The target is the plasmid stabilization system protein ParE from Bacteroidia.

Target sequence: MQNIYKLIWANEALLSLKEIIEYLEANWTQTEIKKFARLLDKHLNLLLKNPFLYPKDPALHNLRKAVISKQVSIFYRITSTEIHIISLFDNRQNPQKMRK

Starting binder, an 80-residue minibinder: MSEEEKKKIKKLEKEIEELRKEARKLIDELENGGDKEEIKKKLKEIRNKLFEVAGKLSEYNGDEVESYIMSSILRLEALQ

The two are predicted to dock like this:
């Protein structure tokens, strides 16, 4: 049976991904960027297999927060057969730039 | 959707495909012993262009980006 869920990225998530990568390039090593990218890819695939793994959080306007490491969280919601990646957060970057 | 918007979308989609093709060639070159530093620099430039074009294309898609574009970006970062 085919995986019935697909990922859709909000433009906000595209921008947050870009900002995280740029911060890591400027302030950390290429090894850290590679680890971030691999960690993110792994957990996006996990979400495709088990979209409801993380509960809705009323404090986050019913977004779901996937904490994928001590530094990185994925904020997402589920609609029909789509997983919408709303934003990403990496606590190593400037909090004011990444906070909603 | 206007004819002008359809032309812009097609141009952006073509640019994405050209960037993805260029990236695949550079990855193959890297695996075949090419100059790692030069190739990684070019791949980073492609990644930056993919971010830019994806953002522009999202304006015609309800502020959403299709997964295949984001997967291309993430794959480029994971290989470096």
């Amino acid at each position: 049976m085919q995986n019935i869920y697909k990922l859709i990225w909000a433009n906000e998530a595209l921008l947050s991904l870009k900002e995280i990568i740029e911060y890591l390039e400027a302030n950390w090593t290429q090894t850290e960027i590679k680890k971030f990218a691999r960690l993110l890819d792994k957990h996006l695939n996990l979400l495709l297999k088990n979209p409801f793994l993380y509960p809705k959080d009323p404090a986050l306007h019913n977004l779901r927060k996937a904490v994928i490491s001590k530094q990185v969280s994925i904020f997402y919601r589920i609609t029909s057969t789509e997983i919408h990646i709303i934003s990403l957060f990496d606590n190593r970057q400037n909090p004011q730039k990444m906070r909603k | 959707m206007s004819e002008e918007e359809k032309k812009k979308i097609k141009k952006l989609e073509k640019e994405i495909e050209e960037l993805r093709k260029e990236a695949r060639k550079l990855i193959d070159e890297l695996e075949n012993g090419g100059d790692k530093e030069e190739i990684k620099k070019k791949l980073k430039e492609i990644r930056n262009k993919l971010f830019e074009v994806a953002g522009k294309l999202s304006e015609y898609n309800g502020d959403e980006v299709e997964s295949y574009i984001m997967s291309s970006i993430l794959r480029l970062e994971a290989l470096q």

Every structure and binding outcome here is computed, and none has been measured.

The first variant changes binder Ala78 to Asp. This alanine, in helix 3, makes a backbone hydrogen bond to the target's Arg38. What happens to predicted binding is that it drops sharply, and the starting design remains the incumbent, the best so far. Asp78 rests against Arg38 and forms a salt bridge with it, but the backbone hydrogen bond is gone. The ion pair may not repay that loss and the cost of stripping water from a carboxylate.

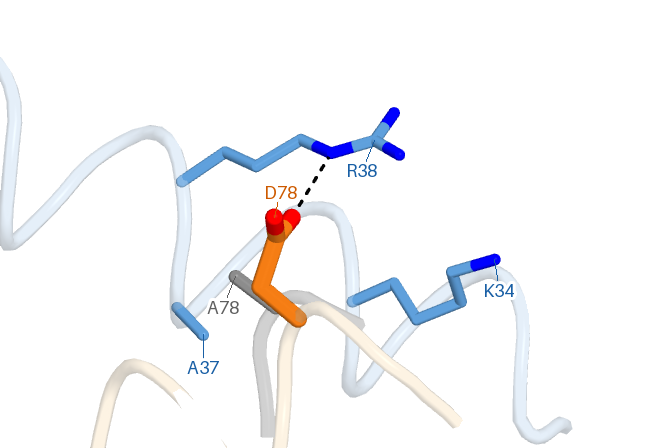
Ala78 to Asp near target Lys34, Ala37 and Arg38, with the old side chain gray, the new one orange and the target's residues blue. Here and below, any dashes link polar atoms that lie close in one sampled model; the text goes by what most predictions agree on, which may be fewer bonds.

Next come Lys8 to Glu, Arg47 to Lys and Phe51 to Ile together. Lys8, in helix 1, has no lasting contact with the target. In helix 2, Arg47 forms a salt bridge with target Glu25, and Phe51 lies against target Leu14, Leu17, Lys18 and Ile21. The binder bearing these replacements is predicted to engage ParE far less tightly than the incumbent does. It cannot be placed reliably on the target. Losing the broad aromatic ring is a plausible cause, though the three replacements cannot be separated.

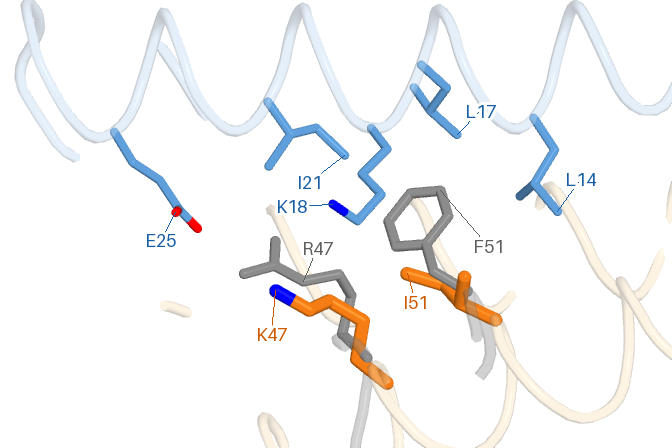
Phe51 to Ile and Arg47 to Lys, with target Leu14, Leu17, Lys18, Ile21 and Glu25.

Phe51 to Asp alters that same ring, which covers the target's patch from Leu14 to Ile21, and nothing else. This variant's computed affinity is far below the incumbent's, so it is dropped. Again there is no dependable pose. A short, charged side chain presumably leaves the leucines and isoleucine uncovered, and even the nearby Lys18 offers too little compensation.

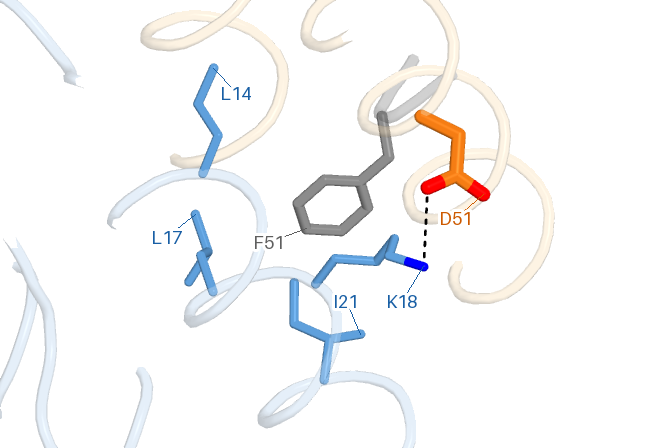
Phe51 to Asp, with target Leu14, Leu17, Lys18 and Ile21.

Glu77 to Arg reverses a charge in helix 3, where the glutamate leans on target Ile21 and sits close to the like-charged Glu25. Predicted binding falls steeply, and the incumbent stands. With no trustworthy pose, the contacts cannot tell us why. Removing a repulsion looks attractive, but binder Lys44 and Arg47 already attend Glu25, and another cation may crowd them.

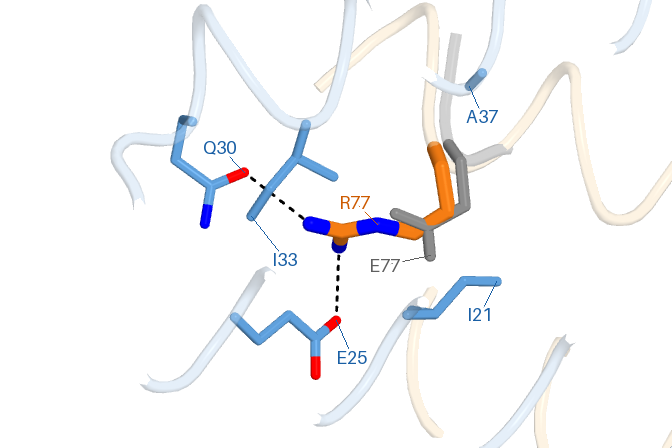
Glu77 to Arg, with target Ile21, Glu25, Gln30, Ile33 and Ala37.

Ser67 to Tyr enlarges a helix 3 residue that touches Leu7, on a strand of the target. The tyrosine-bearing binder is expected to hold ParE much more weakly than the incumbent does, and is set aside. Tyr67 still touches Leu7 and finds no new partner. The contacts do not explain so large a loss, although a rigid ring may be awkward to accommodate here.

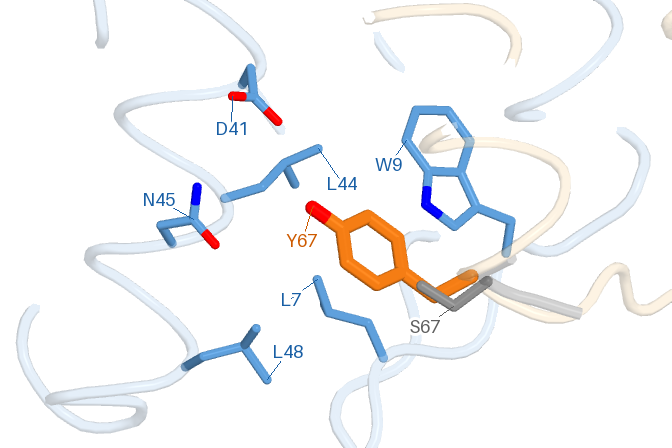
Ser67 to Tyr, with target Leu7, Trp9, Asp41, Leu44, Asn45 and Leu48.

Another variant combines Asp63 to Asn, Val65 to Ile and Leu74 to Tyr. In the loop before helix 3, Asp63 and Val65 make backbone-to-backbone hydrogen bonds with target Asn11 and Trp9 respectively, and Val65 also touches Leu14. Leu74, in helix 3, nestles against target Trp9, Leu17 and Leu40. Against the incumbent, modelled affinity is far lower, and none of the three is kept. No convincing complex emerges. Tyrosine may be too bulky for the leucine's hydrophobic site, but either loop replacement could contribute.

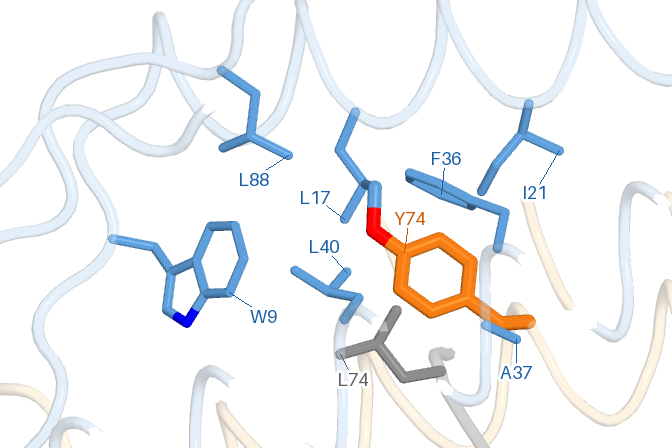
Leu74 to Tyr, with target Trp9, Leu17, Ile21, Phe36, Ala37, Leu40 and Leu88.

Ser58 to Asp replaces a helix 2 hydroxyl that hydrogen-bonds to the target's Asn11. The effect on predicted binding is a large fall, leaving the incumbent in place. The binder's position becomes uncertain, so any reason is tentative. Perhaps this spot, close to where the binder's loop meets Asn11, suits only a small, neutral side chain.

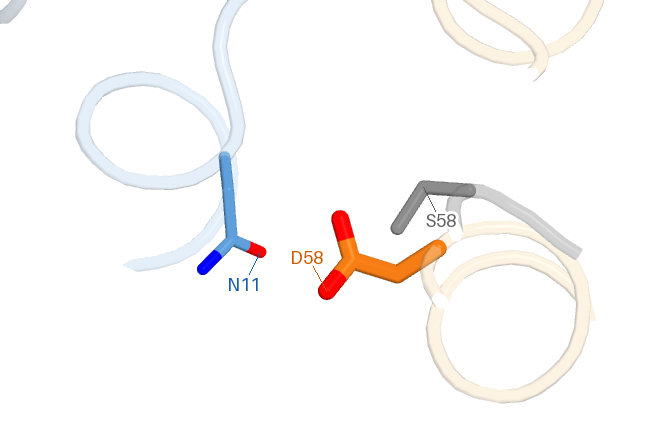
Ser58 to Asp, beside target Asn11.

Val65 to Glu puts a charge on the loop residue that pairs with the backbone of target Trp9 and touches Leu14. This binder is computed to grip the target far less tightly than the incumbent does, and goes no further. Glu65 makes no persistent contact. Binder Asp63 loses its backbone bond to Asn11, Glu64 leaves Ile8, and Phe51 leaves Leu14. Leu74 picks up target Ala37 and Asp41, and Lys44 gains a salt bridge to Glu25, evidently without making up the difference. The valine's nonpolar side chain probably holds the loop where its backbone can pair with the target.

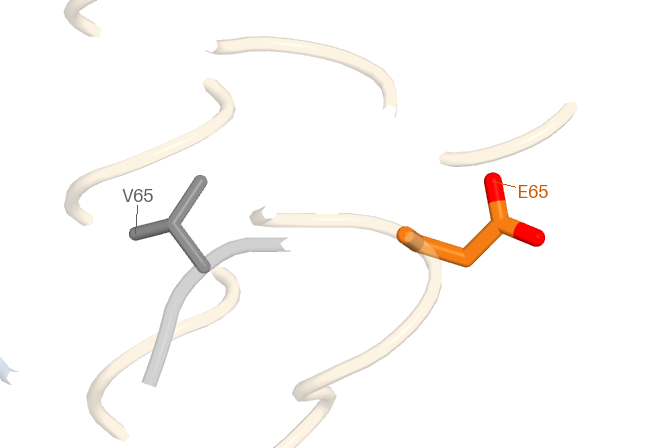
Val65 to Glu, with the old binder superposed on the new pose and no target residue near enough to draw.

Gln80 to Ser shortens the binder's C-terminal residue, which makes a backbone hydrogen bond to target Lys34. Predicted affinity is higher than the incumbent's, and this variant takes its place. Ser80 only grazes Lys34, while binder Arg47 now also lies against target Ile21. A smaller terminus may let the helices settle better, though the contacts account for little of the gain.

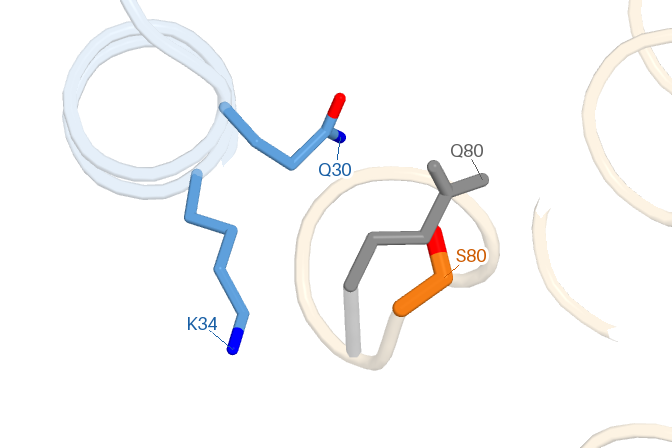
Gln80 to Ser, with target Gln30 and Lys34.

On that background come Lys40 to Arg, Ser67 to Arg and Met70 to Val. Lys40, in helix 2, has no regular target partner. In helix 3, Ser67 touches target Leu7, and Met70 lies on Trp9 and Leu14. Predicted binding goes up, and all three replacements pass into the new incumbent. Arg40 remains unengaged, while Arg67 keeps Leu7 and adds a hydrogen bond to target Asn45. Val70 retains only Trp9. Binder Leu74 trades Trp9 for Asp41, and Ala54 loses Leu14. Arginine's flexible stem and polar tip seem suited to a nonpolar site with a polar rim, but no replacement can take the credit alone.

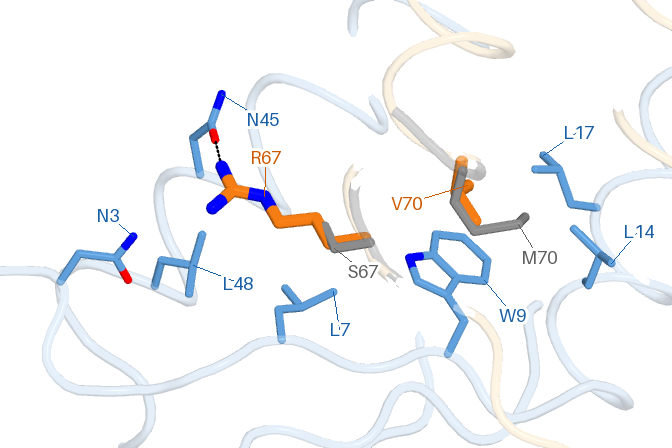
Ser67 to Arg and Met70 to Val, with target Asn3, Leu7, Trp9, Leu14, Leu17, Asn45 and Leu48.

The following variant carries Ser58 to Tyr, Ala78 to Ile and Ser80 back to Gln. In the incumbent, Ser58 rests on target Asn11, Ala78 touches Arg38 and hydrogen-bonds to it through the backbone, and Ser80 brushes Gln30 and Lys34. The resulting binder is predicted to engage ParE much less tightly, so the incumbent stays. Tyr58 covers target Ala10 and Asn11, Ile78 meets Ala37 and Arg38, and Gln80 lies on Gln30, to which Glu77 now hydrogen-bonds. Binder Asp63 shifts to Ile8 and a salt bridge with Lys6, giving up its backbone bond to Asn11. The Glu64 contact with Ile8 and the Phe51 contact with Leu14 also disappear. The tyrosine may displace the loop, though it is not tested alone.

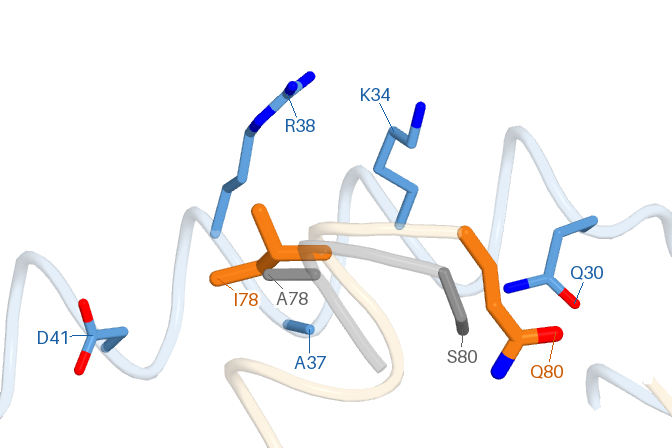
Ala78 to Ile and Ser80 to Gln, with target Gln30, Lys34, Ala37, Arg38 and Asp41.

Ser58 to Tyr is then paired with Glu59 to Asn and Glu66 to Asn. Ser58 sits against target Asn11, whereas neither Glu59 in helix 2 nor Glu66 in the loop contacts the target consistently. Computed affinity is far lower than the incumbent's, and the variant is discarded. Tyr58 again covers Ala10 and Asn11, Asn59 touches nothing steadily, and Asn66 skims target Trp9 and Leu14. Binder Val70 gains Leu17, but Phe51, Asp63 and Glu64 lose the same contacts as before. The loop appears to have slipped, and more than one replacement could be responsible.

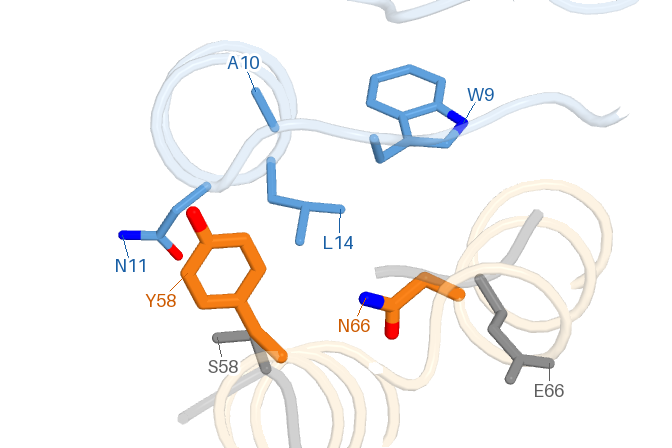
Ser58 to Tyr and Glu66 to Asn, with target Trp9, Ala10, Asn11 and Leu14.

Lys44 to Arg exchanges one cation for another in helix 2, where the lysine lies against target Glu25 and forms a salt bridge with it. Predicted binding stays about where it was, and the incumbent keeps its lysine. Arg44 preserves the salt bridge without the close packing, which suggests that the charge matters more than the group carrying it.

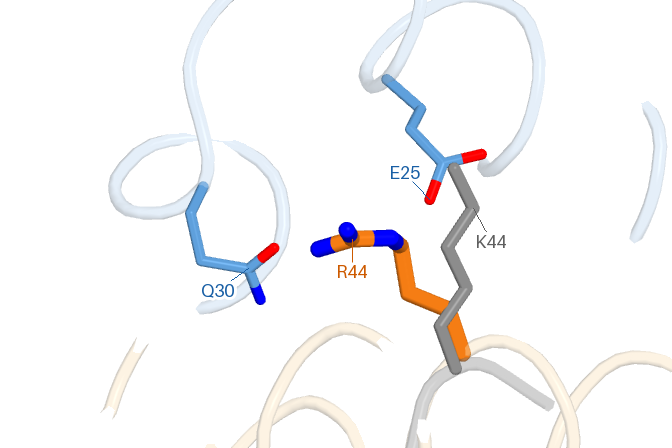
Lys44 to Arg, with target Glu25 and Gln30.

Arg67 to Lys, Leu74 to Ile and Ala78 to Ile all fall in helix 3. Arg67 touches target Leu7 and hydrogen-bonds to Asn45, Leu74 contacts Leu17, Ala37, Leu40 and Asp41, and Ala78 sits against Arg38 with its backbone hydrogen bond. This binder is modelled to engage the target about as tightly as the incumbent, which is retained. Lys67 keeps only Leu7, and Ile74 only Ala37 and Leu40. Ile78 loses the hydrogen bond but spreads across Ala37, Arg38 and Asp41. Its extra packing may offset the losses. Neither hydrogen bond seems indispensable, so the earlier trouble with Asp78 more likely comes from its charge.

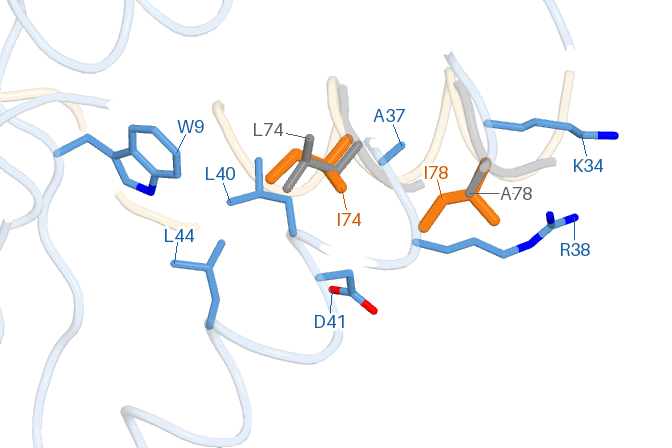
Leu74 to Ile and Ala78 to Ile, with target Trp9, Lys34, Ala37, Arg38, Leu40, Asp41 and Leu44.

Now Phe51 to Met, Arg67 to Phe and Glu77 to Asp are made together. Phe51 covers target Leu14, Leu17, Lys18 and Ile21, Arg67 reaches Leu7 and Asn45, and Glu77 lies on Ile21 and Ile33. Relative to the incumbent, expected affinity is much lower, and nothing is carried forward. The complex has no well-defined pose. Blame cannot be assigned, but the result agrees with the earlier losses on removing the ring at 51, adding one at 67 or replacing Glu77.

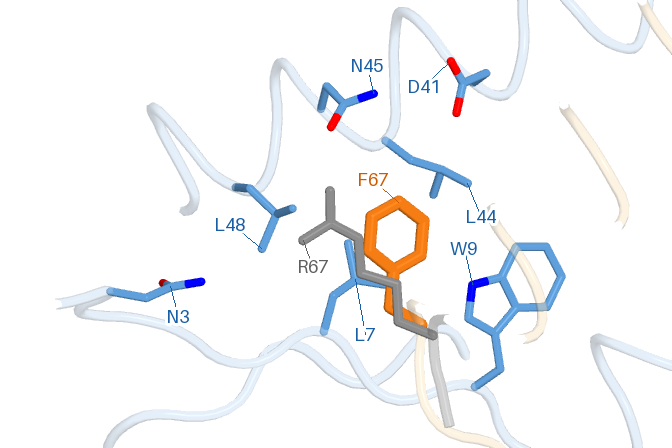
Arg67 to Phe, with target Asn3, Leu7, Trp9, Asp41, Leu44, Asn45 and Leu48.

Glu66 to Asn is tried by itself, at a loop position with no sustained target contact. Binding, as predicted, drops a long way, and the incumbent holds. Asn66 lightly touches target Trp9 and Leu14. Binder Ala54 gains Leu14, Val70 gains Leu17, and Arg40 comes near the like-charged Lys34. Once more Asp63 loses its backbone bond to Asn11, Glu64 leaves Ile8, and Phe51 leaves Leu14. This replacement alone can therefore disturb the loop, so Tyr58 need not explain the variant that contained both. Glu66 probably helps shape the loop or the start of helix 3.

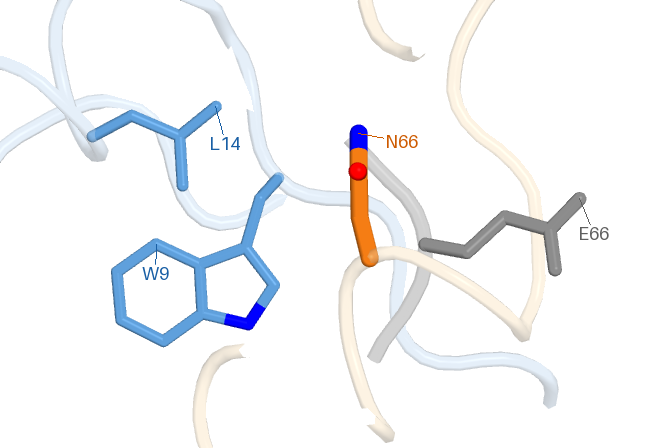
Glu66 to Asn, with target Trp9 and Leu14.

The best design overall carries Lys40 to Arg, Ser67 to Arg, Met70 to Val and Gln80 to Ser. It is predicted to bind far better than the starting design, with a confidently modelled interface.

Final sequence: MSEEEKKKIKKLEKEIEELRKEARKLIDELENGGDKEEIRKKLKEIRNKLFEVAGKLSEYNGDEVERYIVSSILRLEALS

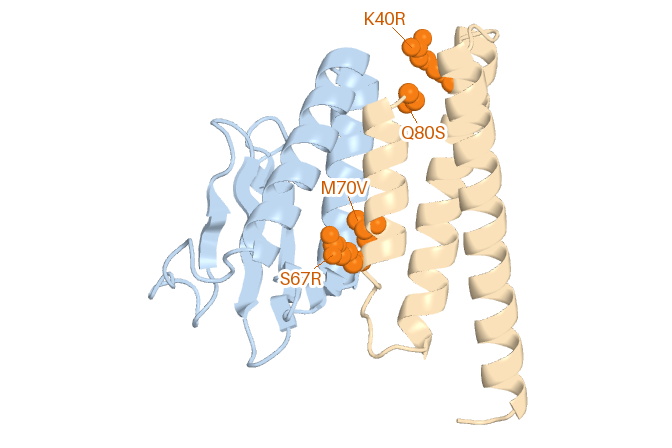
The whole final complex, with the target pale blue, the binder pale orange and the side chains that differ from the start as orange spheres.

For ParE, the predictions favor a nonpolar core built on binder Phe51, over target Leu14, Leu17, Lys18 and Ile21, and an aliphatic residue at 74, against Ala37 and Leu40, with Val70 on Trp9. They also favor a loop whose backbone pairs with target Trp9 and Asn11, supported by a nonpolar Val65, a small neutral Ser58 and Glu66, which matters despite having no steady target contact.

Around this core, they favor positive charges at binder 44 and 47 facing target Glu25, glutamate at 77 against Ile21 and Ile33, and a small serine at 80. Position 67 does well with a long, flexible cation over Leu7, and 78 with a nonpolar side chain beside Arg38, though these readings rest partly on combined replacements. The changes to avoid are acids at 51, 58, 65 or 78, arginine at 77, asparagine at 66, an aromatic ring at 67 and, less certainly, tyrosine at 58 or 74. In these models, a new salt bridge or extra packing never makes up for pulling the loop away from Asn11.